# Designing a minibinder for a phage tail protein

The target is a phage tail protein from Aurantimonadaceae.

Target sequence: MSSFMIATFTPPDNPSPGTTETHEPKVIRADFGDGYTQAAPAGLNSDRAEIEATWEILTPPERDQLVAFFTERGGFAPFYYRFPWHAEARKWTVERWSETLVVGSYHRINATFRESFTLAV

Starting binder: SQRERLEAFVPEVQRLLVQFVALATQQDDRAFDIAEQILALHRAMGAPAFQRAGDKVERAIRERAPREELFELMKDVMNFSYSVQEALVNQ

This is the structural model for those sequences.
Amino acid sequence: MSSFMIATFTPPDNPSPGTTETHEPKVIRADFGDGYTQAAPAGLNSDRAEIEATWEILTPPERDQLVAFFTERGGFAPFYYRFPWHAEARKWTVERWSETLVVGSYHRINATFRESFTLAV
Amino acid sequence: SQRERLEAFVPEVQRLLVQFVALATQQDDRAFDIAEQILALHRAMGAPAFQRAGDKVERAIRERAPREELFELMKDVMNFSYSVQEALVNQ
Repeated sequence: MSSFMIATFTPPDNPSPGTTETHEPKVIRADFGDGYTQAAPAGLNSDRAEIEATWEILTPPERDQLVAFFTERGGFAPFYYRFPWHAEARKWTVERWSETLVVGSYHRINATFRESFTLAV
Repeated sequence: SQRERLEAFVPEVQRLLVQFVALATQQDDRAFDIAEQILALHRAMGAPAFQRAGDKVERAIRERAPREELFELMKDVMNFSYSVQEALVNQ
């Protein structure tokens, strides 16, 4: 039995409101000598969602939980998470994240989620 | 329109939240004024389910609650914001 189960992200709280979901479908374009241009999808899964998620008010334990998860995933390992406005969980990677020490012991974390279509290995 | 109200609601909540966190972190009492604006914005959406959460925030403002209490209450309000958005999308 394979042990390659895709992890589920269980954050201490949902991201703060104002999260932006962006789409940039990939296409192949060809120009012909008479000014004609044709475009087609670049391949399977050519539209990959990207979400900028922010947690504005994290206590140190909450911050540690998020950082530990993102670090363990390493930017390449996919995981499931259902954002509040989505009907069901989707598969994501987090390629980058940043942390700001606000003041005192509270933290702000911003993370970029990119939709993943790869199978976990 | 209801869609226009939703589209204005989300950016305004985010803007106020950023201001609230900055002021409350510094223990600046203007944070209570921002919390009042966040409360008013959510109550203007008219959802009866917000009443209990809103009453807690209102009491905390009136009593000048410590910033830690305000932070936890504000997290609850932010999760309610998602419930408002979900209800409007499903209409």

Every structure and effect on binding here is a computed estimate, presumably a reasonable guess, and none has been measured.

## Round 1

The starting design is the first baseline. Binder A47, in a loop, and A49, in helix 3, make no steady contact with the target. What verdict would you give A47G with A49S for predicted binding?

Unfavourable; predicted binding goes down, and the baseline stays. The variant has no reliable docked position. Contacts do not explain this, though glycine and serine both favour helices less than alanine and may loosen the fold.

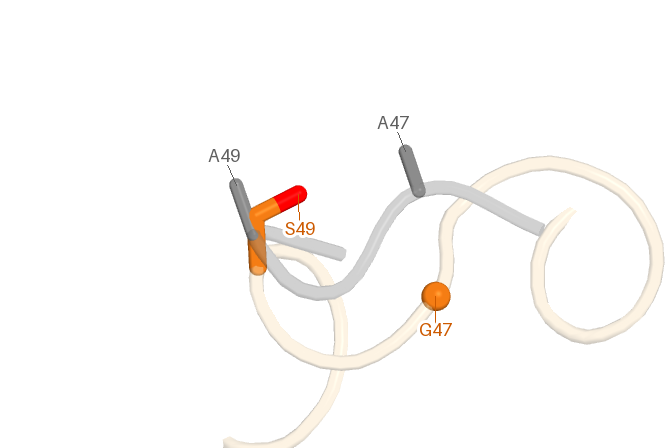
A47G and A49S, with old side chains gray and new ones orange; target residues, blue in close-ups, are too distant to be drawn here. In every panel, a dashed line is a polar contact in that particular model; the discussion ignores those that don't recur across predictions.

## Round 2

Binder P66 is a loop residue without a steady partner, while M78 in helix 4 rests against target P17. Is the P66S, M78K variant predicted to strengthen or weaken binding?

It is predicted to weaken it and is dropped. Its placement becomes uncertain. Lysine may put an unwelcome charge against the nonpolar proline ring, but losing the binder's own rigid proline could also matter.

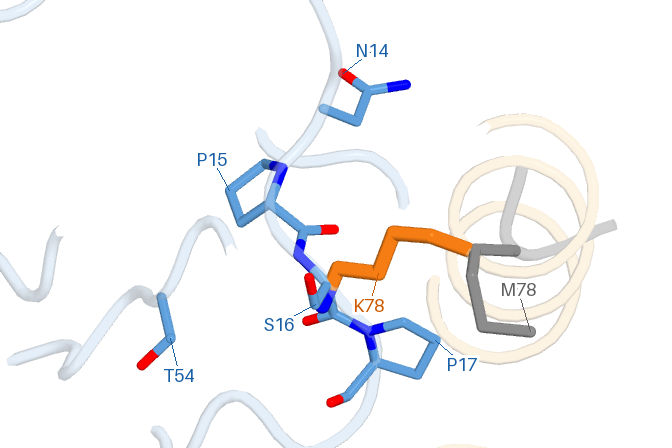
M78K, laid onto the earlier design's pose, near target N14, P15, S16, P17 and T54.

## Round 3

Binder L17 in helix 1 touches target E56. K75 in helix 4 lies against target I57, hydrogen-bonds to its backbone and forms a salt bridge with target E62. Would the L17S, K75M variant be expected to bind less well than the baseline?

Yes, weaker binding is predicted, so neither replacement is kept. No convincing complex emerges. Methionine cannot supply lysine's charge or side-chain hydrogen bond, and serine offers less packing surface than leucine; either loss could be responsible.

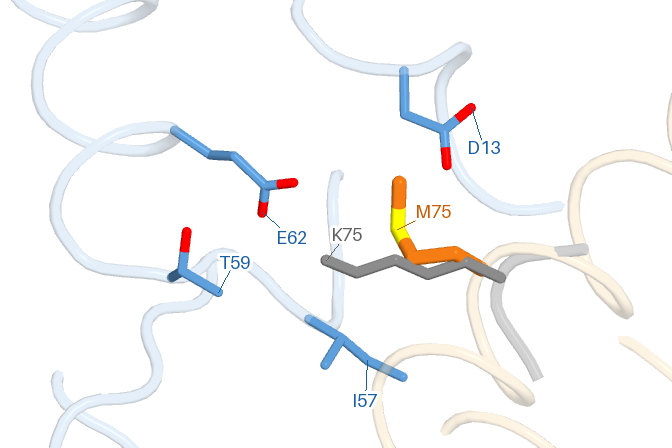
K75M, laid onto the earlier design's pose, near target D13, I57, T59 and E62.

## Round 4

Binder K75 still links target E62 and I57, while N90, at the end of helix 4, has no steady contact. How would you judge K75R with N90Q?

Very favourably; predicted binding rises sharply, and this becomes the baseline. R75 forms salt bridges with both target D13 and E62, and Q90 hydrogen-bonds to the backbone of target A87. Binder M78 gains target N14 and binder E86 gains target R82 and P84, although binder T25 leaves target V102. Arginine's broad charged tip plausibly spans two acids better than lysine's, but glutamine's extra reach may share the credit.

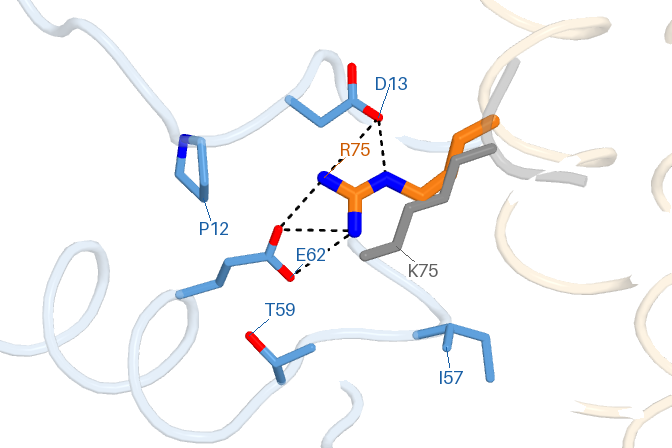
K75R with target P12, D13, I57, T59 and E62.

## Round 5

Binder T25 in helix 1 now touches target V103, and Q85 in helix 4 lies against target W85. Are T25L and Q85I together predicted to strengthen or weaken binding?

They are predicted to weaken it greatly, and both are discarded. The binder has no dependable placement. Greasy side chains seem reasonable beside valine and tryptophan, so the difficulty may be shape: leucine branches farther out than threonine, and isoleucine is bulkier near the backbone than glutamine.

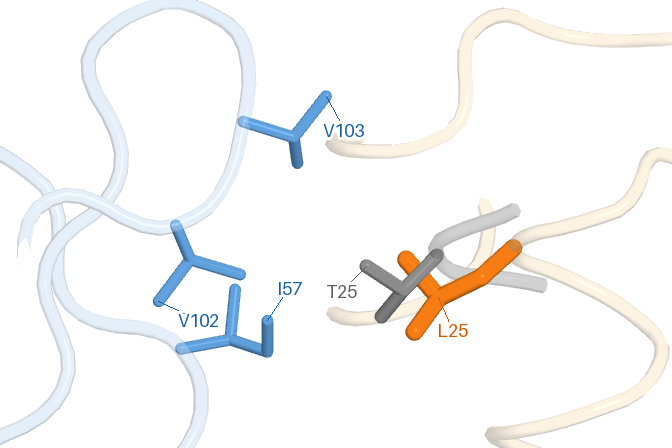
T25L, laid onto the earlier design's pose, near target I57, V102 and V103.

## Round 6

Binder Q14 in helix 1 meets target P17, and E68 in helix 4 meets target Y106. Would Q14D with E68Y be expected to bind less well than the baseline?

Yes, much weaker binding is expected, and the baseline holds. The docking is too uncertain to assign contacts. A short, charged aspartate may suit the proline poorly, or a bulky tyrosine may crowd the edge of the interface.

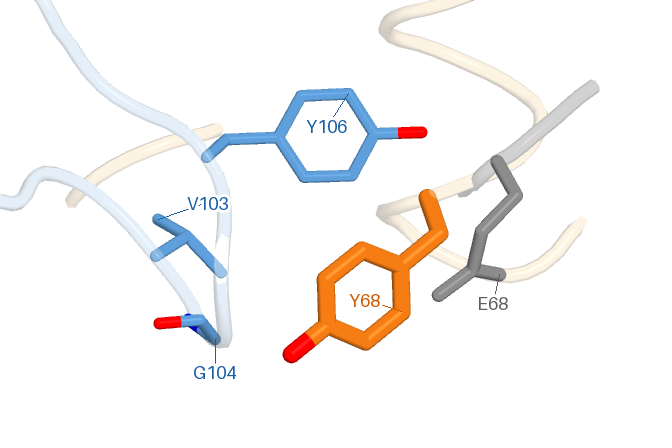
E68Y with target V103, G104 and Y106.

## Round 7

In binder helix 1, R5 has no steady target contact and T25 touches target V103. What is your verdict on R5I with T25I?

Favourable; predicted binding goes up, and both replacements enter the baseline. I25 nestles against target I57, V102 and V103, while I5 has no steady partner and binder Q90 loses its hydrogen bond. Isoleucine keeps threonine's branching near the backbone but is larger and wholly nonpolar, which probably suits this hydrophobic patch. An indirect contribution from I5 remains possible.

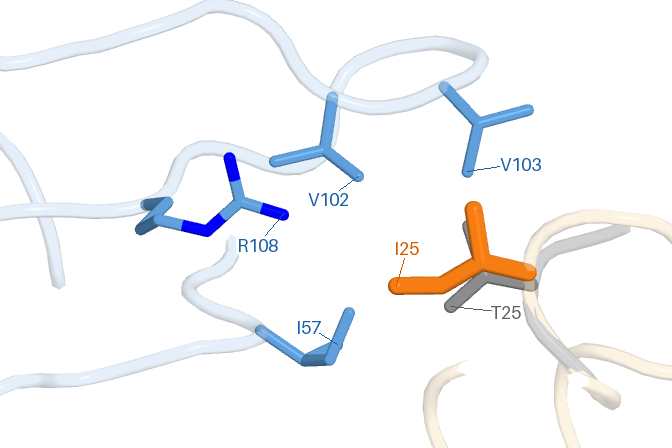
T25I with target I57, V102, V103 and R108.

## Round 8

Binder F71 in helix 4 covers target I57, V103 and Y106. R75 pairs with target D13 and E62 and hydrogen-bonds to the I57 backbone. Which way is F71L with R75A predicted to move binding?

It is predicted to weaken it severely and is set aside. No trustworthy pose remains. Leucine offers less surface than the aromatic ring, and alanine can make none of arginine's polar links, so two neighbouring anchors are probably undermined at once.

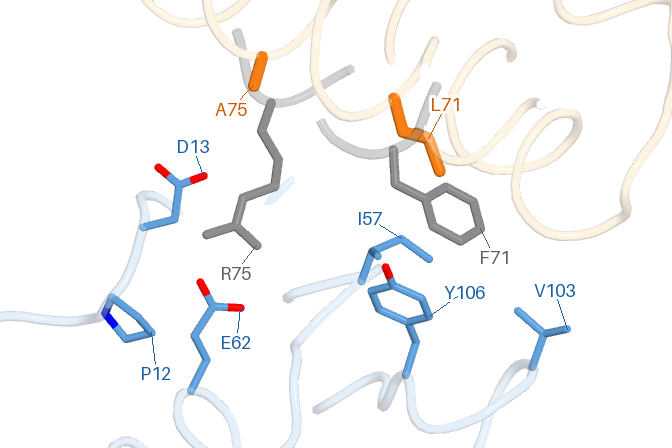
R75A and F71L, laid onto the earlier design's pose, near target P12, D13, I57, E62, V103 and Y106.

## Round 9

Binder I25 sits on the hydrophobic patch, R67 in helix 4 touches target V103, and R75 spans the two target acids. Would weaker binding be expected from I25T, R67V and R75K together?

Yes, far weaker binding is predicted, leaving the baseline unchanged. The complex is poorly defined. Threonine and lysine probably surrender the packing and double salt bridge acquired earlier; the role of V67 cannot be separated.

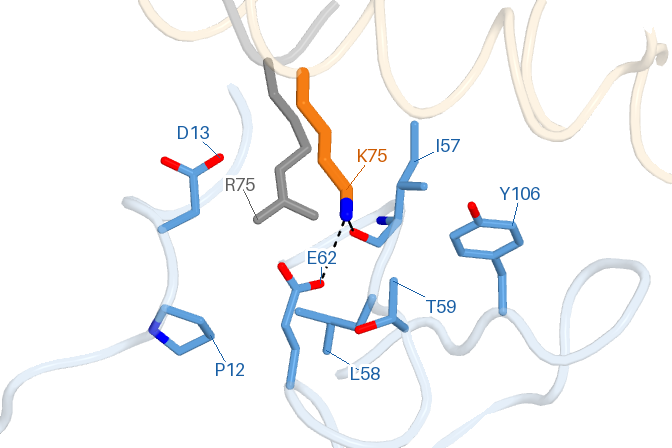
R75K with target P12, D13, I57, L58, T59, E62 and Y106.

## Round 10

Along binder helix 4, E68 touches target Y106, N79 hydrogen-bonds to target D13 and N14, and E86 lies against target R82 and P84, forming a salt bridge with R82. How would you rate E68K, N79H and E86D together?

Very unfavourably; predicted binding falls steeply, and the variant is dropped. K68 and H79 only graze the old partners. D86 keeps the salt bridge but loses the packing, and binder R75 no longer rests on target D13. Several small losses may add up, with no single replacement shown to be the cause.

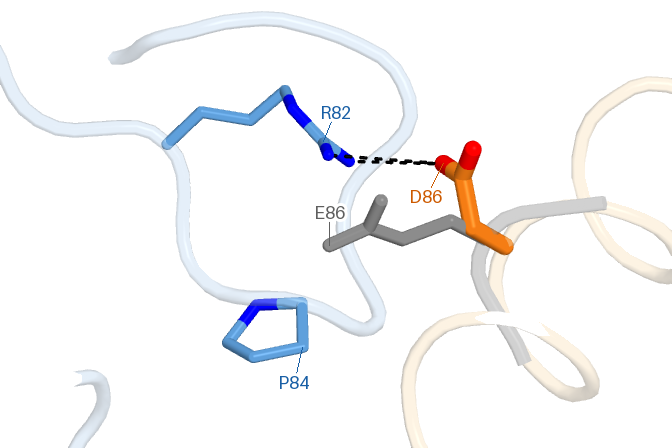
E86D with target R82 and P84.

## Round 11

Binder L17 now rests on target P17, E68 on target Y106, and Q85 on target W85. Is the L17I, E68N, Q85R variant predicted to strengthen or weaken binding?

It is predicted to weaken it substantially and is not kept. The binder shifts: I17 moves to target I57, N68 has no steady partner, and R85 merely brushes target P17. Helix 1 finds new contacts, but binder I25 and R67 lose target V102 and V103, respectively. The new position seemingly fits less well, though which replacement drives the shift is unclear.

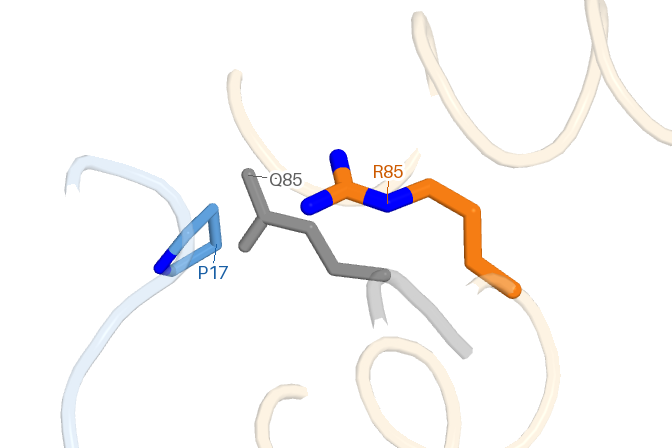
Q85R near target P17, with the old binder laid onto the new pose.

## Round 12

Binder I25 contacts target I57, V102 and V103, and R75 bridges target D13 and E62. With R67 left in place, would the I25T, R75K variant be expected to bind less well than the baseline?

Yes, far weaker binding is expected, and the baseline stands. Again no reliable pose appears. These two reversions suffice for a large predicted loss without the R67V of round 9, suggesting that the nonpolar packing, the arginine or both are important here.

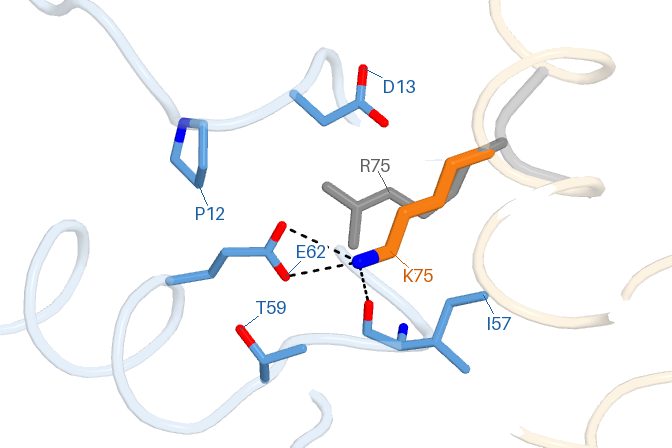
R75K with target P12, D13, I57, T59 and E62.

## Round 13

Binder A49 has no steady contact, R67 touches target V103, and R75 holds both target acids. What verdict would you give A49E, R67V and R75K, with I25 retained?

Strongly unfavourable; predicted binding drops a long way, so none is carried forward. K75 keeps target E62 and the I57 backbone but misses D13. Neither E49 nor V67 has a steady partner. Binder V21 gains target E56, but binder I25 loses target V102, and F71 loses target V103 and Y106. The shorter side chains at 67 and 75 may together loosen the hold on the hydrophobic patch.

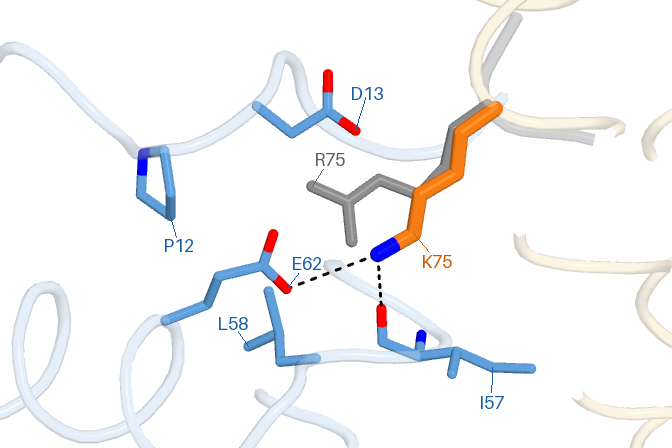
R75K with target P12, D13, I57, L58 and E62.

## Round 14

Binder A49 still lacks a partner, M74 in helix 4 only skims target S16 and I57, and N79 hydrogen-bonds to target D13 and N14. Are A49E, M74Y and N79H together predicted to strengthen or weaken binding?

They are predicted to strengthen it, and all three join the baseline. Y74 lies against target I57 and hydrogen-bonds to target S16; H79 rests on and hydrogen-bonds to target D13; E49 makes no steady contact. Binder Q90 regains its backbone bond, while E68, R75 and M78 each lose some packing.

Tyrosine is a plausible contributor, offering a ring for the isoleucine and a hydroxyl for the serine. The other two replacements appeared earlier in less favoured variants, but none is tested alone.

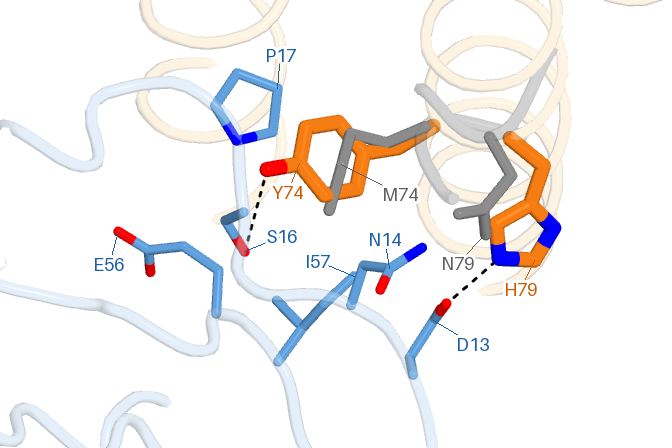
M74Y and N79H with target D13, N14, S16, P17, E56 and I57.

## Round 15

Binder Q14 touches target P17. Y82 in helix 4 lies against target N14 and P84 and hydrogen-bonds to the backbone of target P15. Would weaker binding be expected from Q14D with Y82K?

Yes, weaker binding is predicted, and the baseline remains. D14 still touches P17, but K82 retains only P84. Binder Y74 and M78 gain contacts, while E86 loses packing on target R82 and Q90 loses its hydrogen bond. Lysine probably cannot match tyrosine's reach across two target loops, although Q14D, also present in round 6, may contribute.

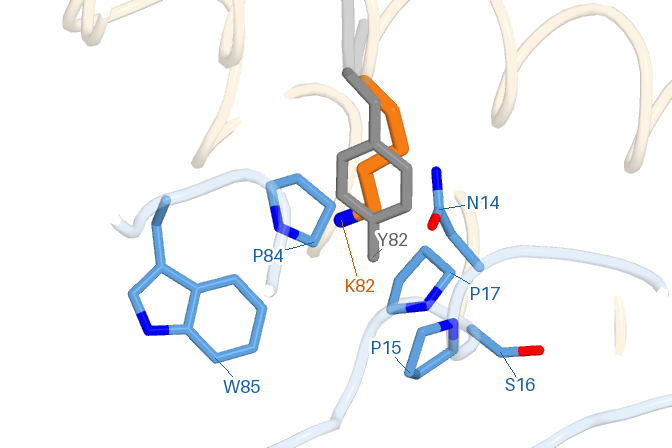
Y82K with target N14, P15, S16, P17, P84 and W85.

## Round 16

Binder R75 engages target D13, E62 and the I57 backbone, while E86 meets target R82 and P84. How would you judge R75K with E86S?

Neutral; predicted binding is about flat, and the baseline is retained. K75 keeps E62 and I57, and S86 hydrogen-bonds to R82 and the P84 backbone. Binder E68 gains target Y106 and M78 gains target D13, while Q90 loses its bond. With H79 now available to hold D13, arginine may matter less than before; alternatively, serine's new bonds may offset its loss.

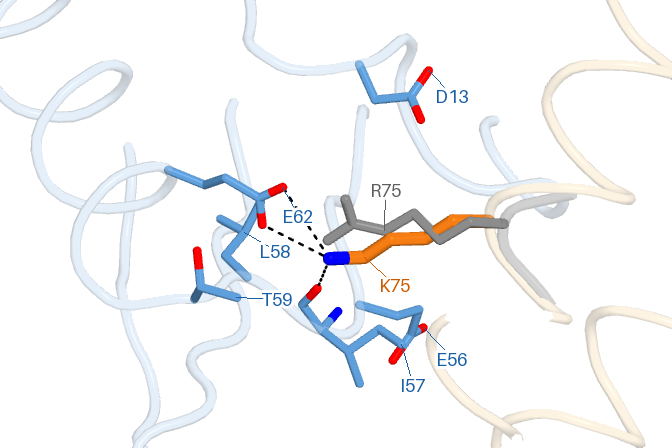
R75K with target D13, E56, I57, L58, T59 and E62.

## Round 17

Binder I25 contacts target I57 and V102, while E68 scarcely reaches target Y106. Is the I25V, E68K variant predicted to strengthen or weaken binding?

Neither; predicted binding stays about the same, and the replacements are not adopted. V25 keeps V102 but loses I57, and K68 remains marginal. Valine seemingly preserves enough branched, nonpolar surface, and the charge at 68 appears to matter little in this setting.

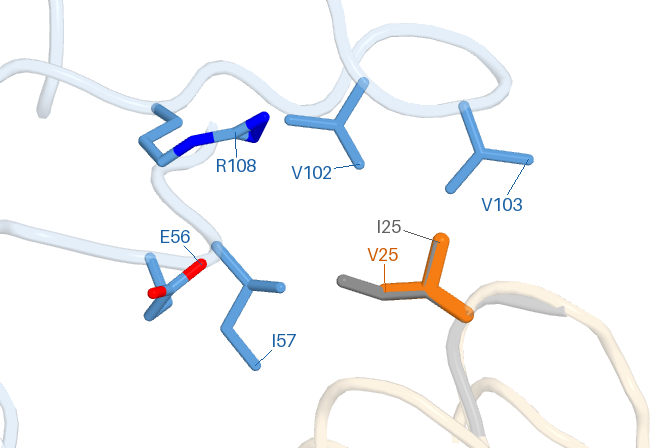
I25V with target E56, I57, V102, V103 and R108.

## The resulting design

The best design overall comes from round 14 and carries R5I, T25I, A49E, M74Y, K75R, N79H and N90Q. Its interface is confidently modelled, and its predicted binding is far better than the starting design's.

Final binder: SQREILEAFVPEVQRLLVQFVALAIQQDDRAFDIAEQILALHRAMGAPEFQRAGDKVERAIRERAPREELFELYRDVMHFSYSVQEALVQQ

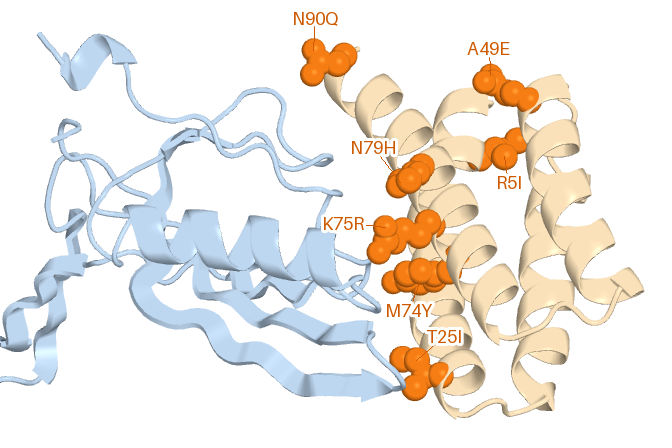
The whole final complex, with the target pale blue, the binder pale orange and side chains that differ from the start as orange spheres.

## What this target wants

The predictions favour nonpolar cover for target I57, V102, V103 and Y106, supplied by binder V21, F71 and isoleucine or valine at 25, with R67 alongside. Target P17 is cradled by binder Q14, L17, V18 and M78. Tyrosines at binder 74 and 82 combine ring packing with hydrogen bonds to the target loop at P15 and S16.

For target D13 and E62, the predictions favour a positive side chain at binder 75 and a hydrogen-bond donor at 79. Arginine is the safer choice at 75, with lysine holding level only in a variant carrying Y74, H79 and S86. Farther along, glutamate or serine at binder 86 engages target R82 and P84, while binder Q85, V89 and Q90 meet target W85 and A87.

The predictions argue against an uncharged residue at binder 75, losing the rings at 71 or 82, introducing charge at 14 or 78, replacing Q85 or R67, and returning to threonine at 25. Each warning comes from combined replacements, so it marks a risk rather than an isolated effect.